# Shaping a minibinder for ClpS

The surface this binder covers combines a loop carrying acidic side chains and a proline with helices that expose methionines, a histidine and a threonine. It belongs to ClpS, the ATP-dependent Clp protease adapter protein, from Actinomycetes.

Target sequence: MTQPTSSPAPSEEQTSAPSWRTVVHDDPINLMSYVAWVFESYFGFDAMTANRLMMEVHTRGRAVVSSGSREAMETDVQAMHTYGLLATIEGDS

The 87-residue minibinder meets this surface with its second and third helices.

Starting design: MSAEEIAERLRRILRRVPRRNRWEIKREVRRLYREVMPLISDPEDAEEISYLIFIILEYYQQQTGEGYREAERLFRRLIRALRRAMQ

Modelled complex:
Amino acid sequence: MTQPTSSPAPSEEQTSAPSWRTVVHDDPINLMSYVAWVFESYFGFDAMTANRLMMEVHTRGRAVVSSGSREAMETDVQAMHTYGLLATIEGDS
Amino acid sequence: MSAEEIAERLRRILRRVPRRNRWEIKREVRRLYREVMPLISDPEDAEEISYLIFIILEYYQQQTGEGYREAERLFRRLIRALRRAMQ
């Protein structure tokens, strides 16, 4: 079975390892509970994982929230922006 | 550095919330967080303490009576958690 798109696991299993990442950055406005809720709602993380990633944003200034193809990560970044979060794509040089 | 000293340093930082921008305050809180985490050996304690530090900040930044009351309750929890973790 091909990789479903809903998992935090790599989505392009057959021909490439994940080479691009979606990174959410700390911001001065959004509440901790809102950030965690976005992670649960969009990515489908359970509450524990969402809270750990949210805390990573706060404590380290950033967290990698997904990985995969460039196109999929651009979609994820745009979704984060729609939710009002600060996000960028990182990947191959 | 004792549990009480950590809490007092956090309180001093937070007293400046009305007069400093959010990034300045967060930077100071993050610096205290980095000084505190090496003092905590149990990962579950570290997770609880780190959460408490930042949620206290969040309540303070509401700058409301309700936010200050919640922050004060959480300060008491933070001191107890630090005392247990640093025994």

All structures here, and all effects on binding, are computed rather than measured. Substitutions are always in the binder, and each variant is built from and compared with the best design so far.

## 1. K26E + F54M + E58N

Binder K26 forms a salt bridge with target D26 and a hydrogen bond with target H58. F54 lies against target M32, M55 and T59, while E58 touches target L31 and hydrogen-bonds to the M32 backbone. Is K26E + F54M + E58N good or bad for binding?

Prediction: Very bad. No reliable bound arrangement emerges. Glutamate may repel target D26, but any of these substitutions could be responsible.

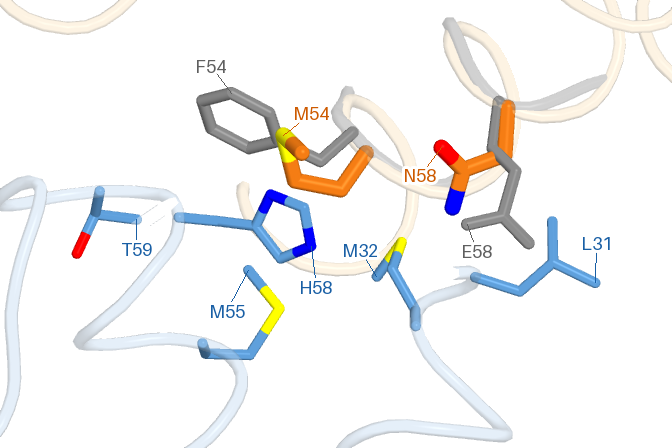
F54M + E58N on the earlier pose, with old side chains gray, new ones orange, and target L31, M32, M55, H58 and T59 blue. Each close-up shows one of several predicted models, with close polar atoms joined by dashes; the text follows the consensus of the predictions, so the two can differ.

## 2. R22Q + F54W + E58R

Binder R22 rests on target P28, and F54 and E58 both meet target M32. With R22Q + F54W + E58R, would the complex be more or less stable?

Prediction: Much less stable. The binder's placement becomes uncertain. Tryptophan may crowd the site, and arginine cannot accept a backbone hydrogen bond as glutamate can.

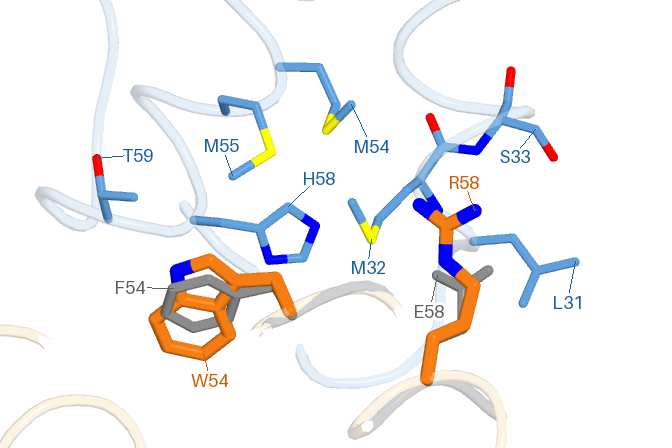
F54W + E58R on the earlier pose, near target L31, M32, M55, H58 and T59.

## 3. K26I

Binder K26, on helix 2, reaches target D26 and H58. Does K26I alone weaken or strengthen the binder's grip?

Prediction: It weakens it greatly. There is no dependable complex to inspect. The lysine's polar contacts are necessarily gone, but the trouble could instead be a bulky, branched hydrocarbon beside an acidic loop.

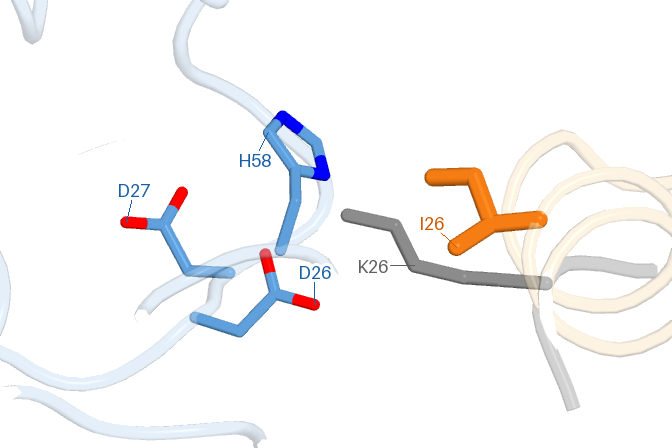
K26I beside target D26, D27 and H58.

## 4. Y51R + F54I + E58Q

Binder Y51, F54 and E58 line helix 3, and all touch target M32. Is Y51R + F54I + E58Q good or bad for binding?

Prediction: Very bad. The binder finds no convincing position. Methionine sits well against aromatic rings, so removing two may dismantle its cradle, though E58Q could also contribute.

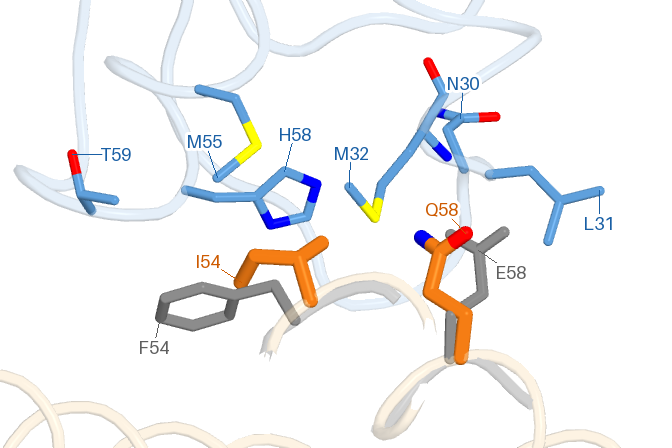
F54I + E58Q on the earlier pose, near target L31, M32, M55 and T59.

## 5. R15E + M37E

Neither binder R15, on helix 1, nor M37, on helix 2, keeps steady contact with the target. Would R15E + M37E make the complex more or less stable?

Prediction: More stable, and both substitutions carry forward. E37 forms a salt bridge with target R60, while E15 stays out of the interface. Binder R22 also gains a hydrogen bond to the target's P28 backbone, and F54 now touches target H58. The new charge pair is a plausible explanation, although M37E is not tested alone.

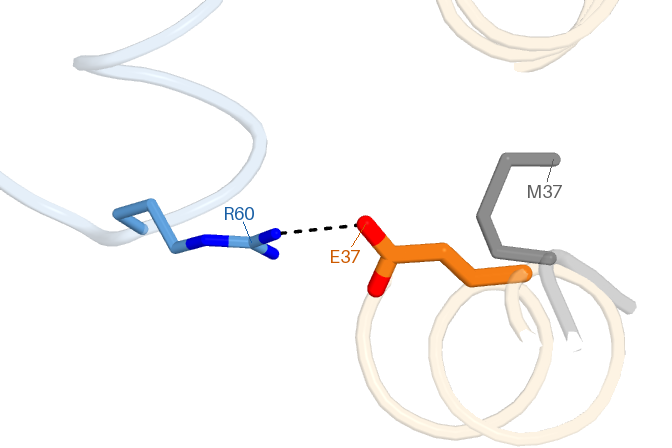
M37E beside target R60.

## 6. G65P

Binder G65, on helix 4, has no lasting target contact. Does G65P loosen or tighten the grip?

Prediction: Neither; the grip is essentially unchanged, so glycine stays. Proline makes no steady contact either. A salt bridge between binder E47 and target R52 disappears without evident cost, suggesting that it contributes little.

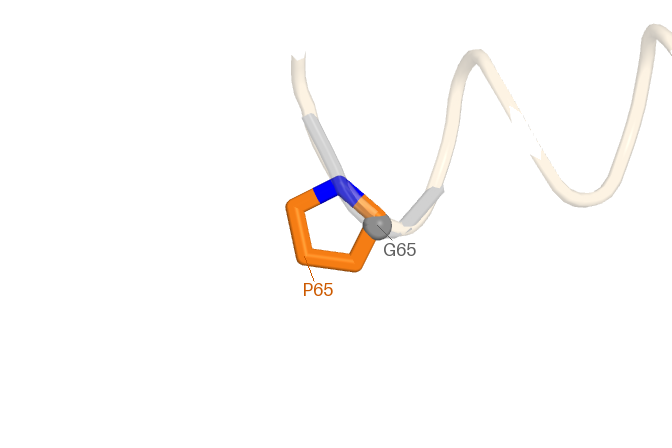
G65P, with no target residue close enough to draw.

## 7. R30N + S50Y

Binder R30 pairs with target D26, hydrogen-bonds to the H58 backbone and leans on T59. Binder S50 only grazes target M55 and T59. Is R30N + S50Y good or bad for binding?

Prediction: Very bad. The model cannot place the binder with confidence. Asparagine lacks arginine's reach and charge, and tyrosine may be too large for position 50. Either could explain the loss.

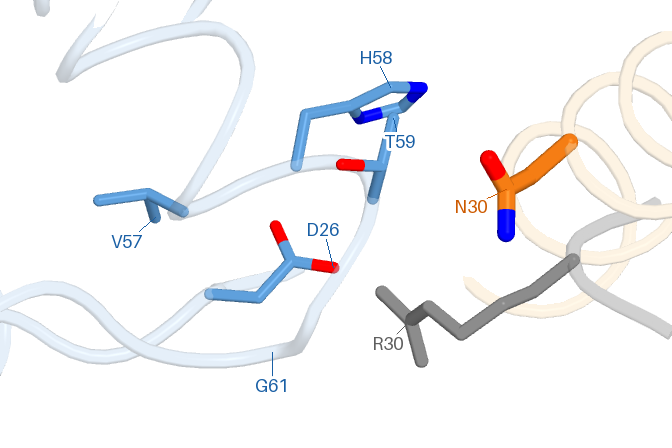
R30N among target D26, H58, T59 and G61.

## 8. W23I + E47D + I55W

Binder W23 covers target D26, D27 and P28, E47 pairs with target R52, and I55 touches target M32. If W23I + E47D + I55W goes in, is the complex more or less stable?

Prediction: Far less stable. No trustworthy interface remains. A likely reading is that the target's loop loses a broad ring while its M32 is crowded by a new one, but the effects cannot be separated.

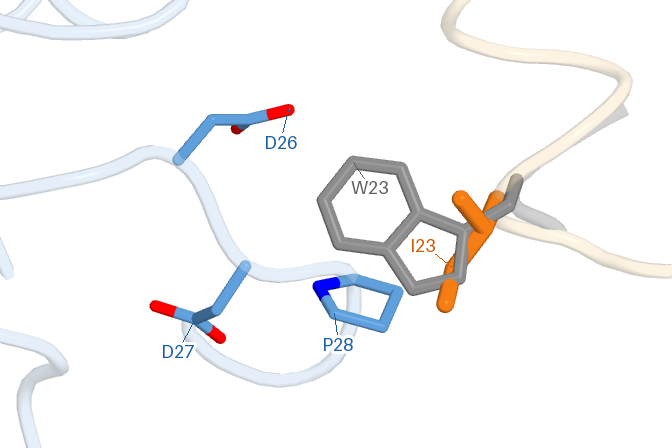
W23I beside target D26, D27 and P28.

## 9. W23Y + I55F

Again, binder W23 lies on the target's loop and I55 on target M32. Does W23Y + I55F weaken or strengthen the grip?

Prediction: It weakens it sharply. The bound position is unresolved. Tyrosine may cover too little of the loop despite being aromatic, or phenylalanine may not fit where isoleucine does.

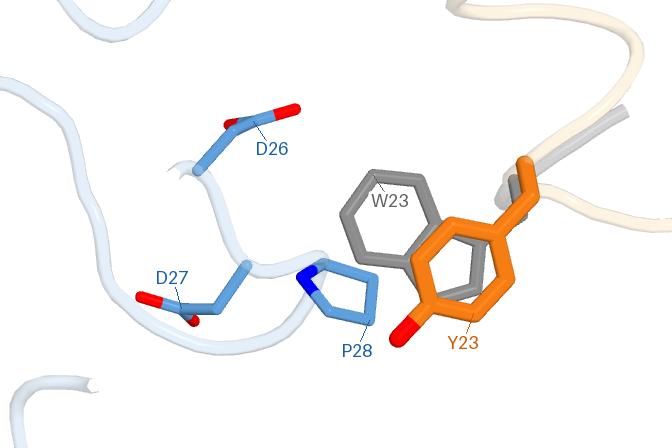
W23Y beside target D26, D27 and P28.

## 10. K26A

Binder K26 still has its salt bridge to target D26 and hydrogen bond to target H58. Good or bad for binding: K26A?

Prediction: Good, and it joins the best design so far. Alanine just brushes target D26 and P28. Binder R30 gains contact with target G61 but loses its hydrogen bond to H58. Binder W23 loses contact with target D26, and E47 its bridge to target R52.

These contacts do not readily explain the gain. With K26I in mind, we can infer that the lysine is dispensable and that a small side chain fits where a branched one does not.

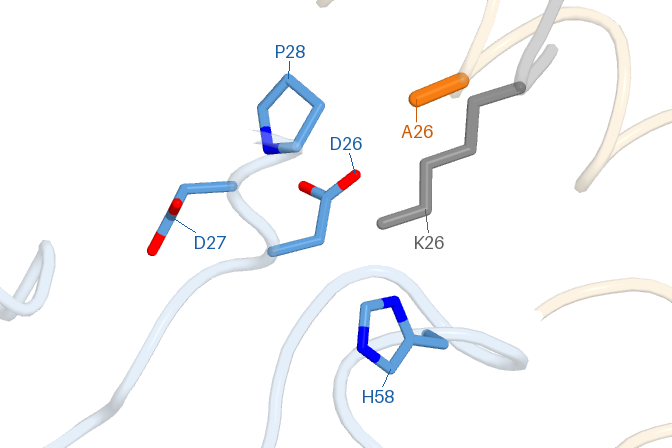
K26A near target D26, D27, P28 and H58.

## 11. R22A + R30K

Binder R22 touches target P28 and hydrogen-bonds to its backbone. R30 bridges to target D26 and lies along T59, R60 and G61. Would R22A + R30K leave the complex more or less stable?

Prediction: Much less stable. No clear docking arrangement survives. Lysine preserves the charge at position 30, so the loss may reflect arginine's flat, forked tip, the missing R22 contacts, or both.

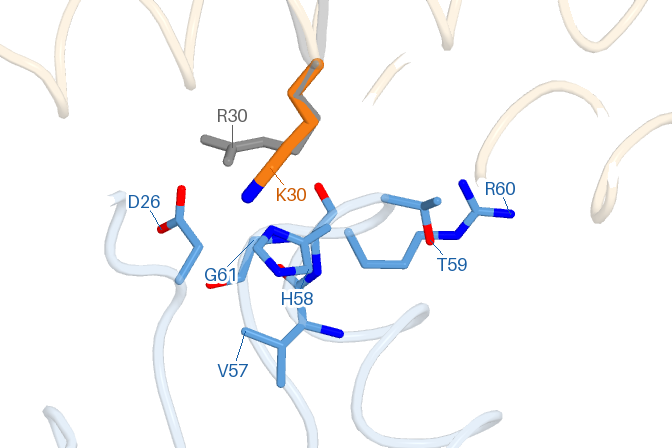
R30K on the earlier pose, near target D26, T59, R60 and G61.

## 12. I79E

Binder I79 sits on helix 4 without steady target contact. Does I79E weaken or strengthen the hold on ClpS?

Prediction: Neither, and the variant is set aside. Glutamate finds no target partner either, which probably explains why such a large chemical change matters so little.

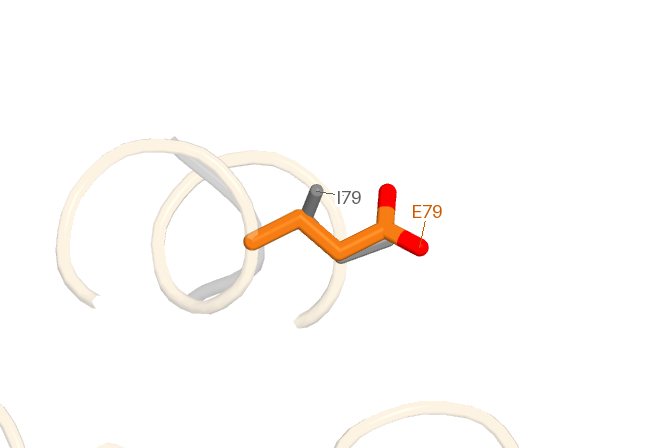
I79E, with no target residue within drawing range.

## 13. W23L + F54Q

Binder W23 now rests on target P28, while F54 spans target M32, M55, H58 and T59. Is W23L + F54Q good or bad for binding?

Prediction: Very bad. The modelled complex becomes unreliable. Each contacting helix loses an aromatic ring, and the smaller leucine and polar glutamine probably cannot replace that packing surface.

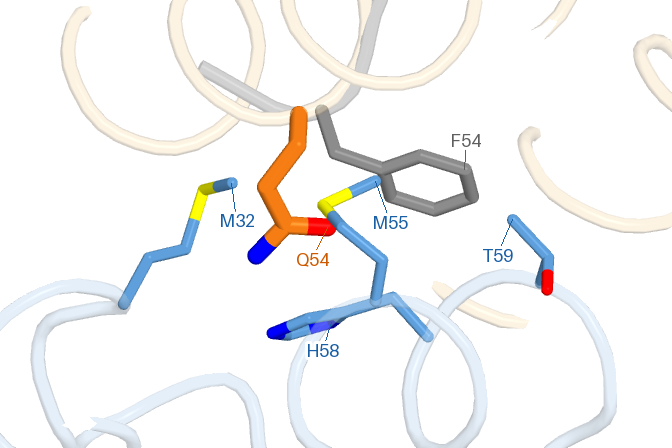
F54Q on the earlier pose, among target M32, M55, H58 and T59.

## 14. R34E

Binder R34 touches target R60, bringing positive charges together. With R34E, would the complex be more or less stable?

Prediction: About equally stable, so arginine stays. E34 only skims target T59 and forms no salt bridge with R60. Relief from repulsion may be offset by lost packing.

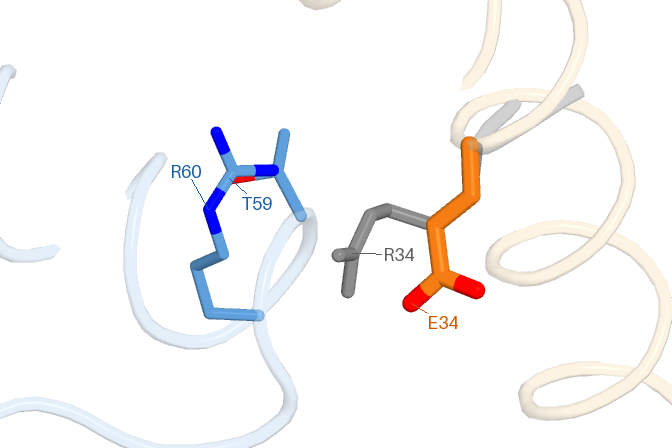
R34E near target T59 and R60.

## 15. R34V + E58S

Binder R34 neighbors target R60, and E58 contacts target L31 and M32, including the M32 backbone. Does R34V + E58S loosen or tighten the grip?

Prediction: It loosens it drastically. The binder has no well-defined seat. Since position 34 tolerates glutamate, suspicion falls on serine being too short to reach the target's backbone, though valine may bring its own problems.

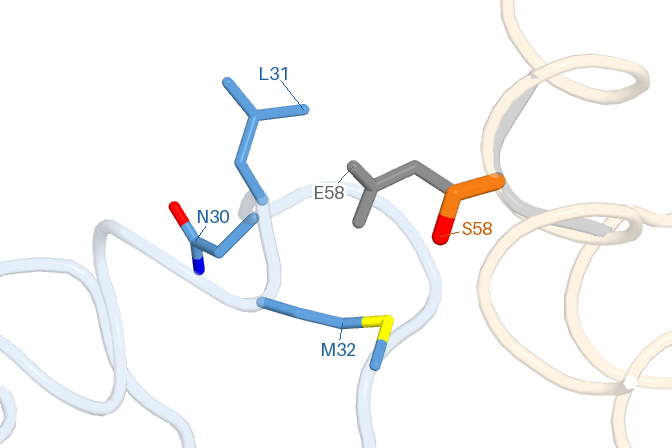
E58S on the earlier pose, beside target N30, L31 and M32.

## 16. A7V + L57A + G65P

Binder A7, L57 and G65 lie on helices 1, 3 and 4, and none steadily touches the target. Is A7V + L57A + G65P good or bad for binding?

Prediction: Good, and all three carry forward. The new residues also lack steady target contacts, so the interface offers no explanation. G65P alone is neutral in variant 6; the combination may adjust how the binder's helices fit together.

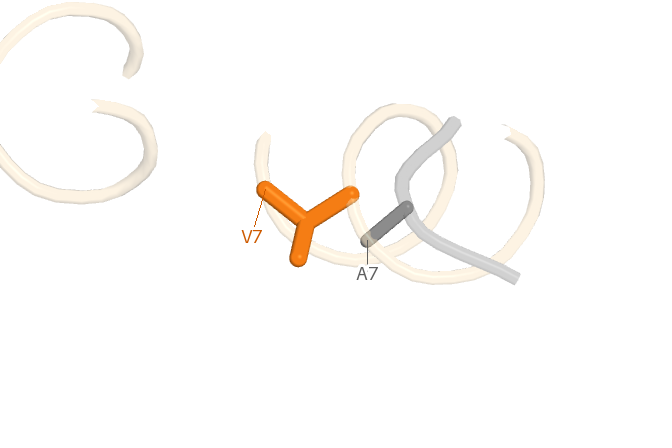
A7V, with no target residue near enough to show.

## 17. S50A + Q61F + I79E

Binder S50 lightly touches target M55 and T59, while Q61, on helix 3, and I79 have no steady target partners. Would S50A + Q61F + I79E make the complex more or less stable?

Prediction: More stable, and all three are kept. F61 settles against target P28, although F54 loses contact with target M55. Aromatic rings pack well on proline, making F61 a plausible contributor. Alanine may also steady helix 3, while I79E alone is neutral in variant 12.

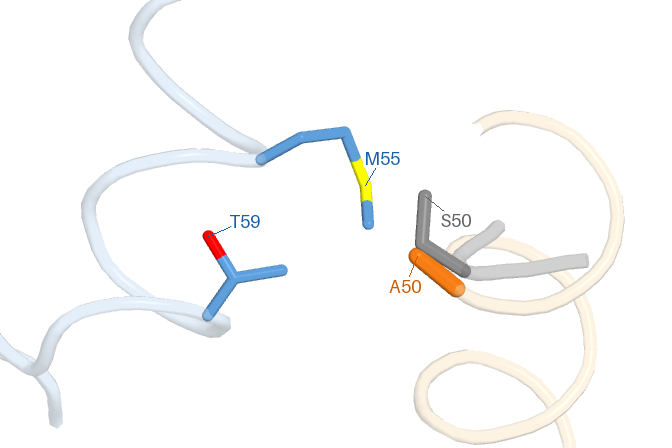
S50A beside target M55 and T59.

## What ClpS wants from a binder

The best design overall carries A7V + R15E + K26A + M37E + S50A + L57A + Q61F + G65P + I79E. It is predicted to bind far better than the starting design, with a confidently modelled interface.

Final design: MSAEEIVERLRRILERVPRRNRWEIAREVRRLYREVEPLISDPEDAEEIAYLIFIIAEYYFQQTPEGYREAERLFRRLERALRRAMQ

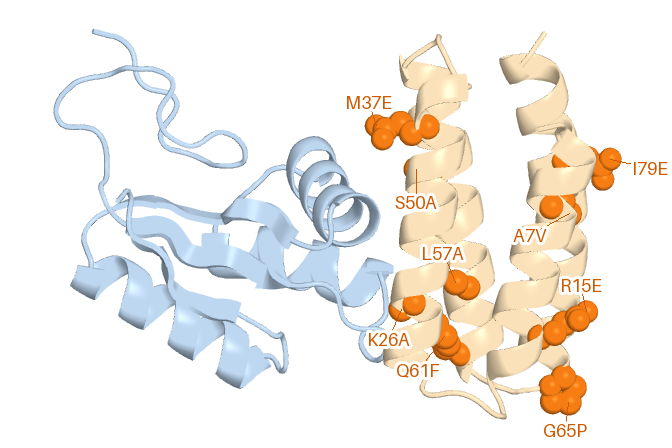
The final complex, with the target pale blue, the binder pale orange, and side chains that differ from the start as orange spheres.

The predictions favor broad side chains around target P28. Binder R22, W23 and F61 all meet it, and W23 also reaches target D27, I29 and L86. Around target M32, they favor aromatic Y51 and F54, aliphatic I55, and a glutamate at binder position 58 to hydrogen-bond to the backbone.

They also favor complementary charges, with binder R30 facing target D26 and binder E37 facing target R60. At binder position 26, alanine fares better than lysine, and position 50 is likewise small in the best design.

The clearest thing to avoid is isoleucine at binder position 26. Variants that replace R22, W23, R30, Y51, F54, I55 or E58 are also all predicted to bind far worse, though each carries several substitutions, so individual blame is uncertain. Overall, the predictions favor preserving this central set and adding contacts at its edges.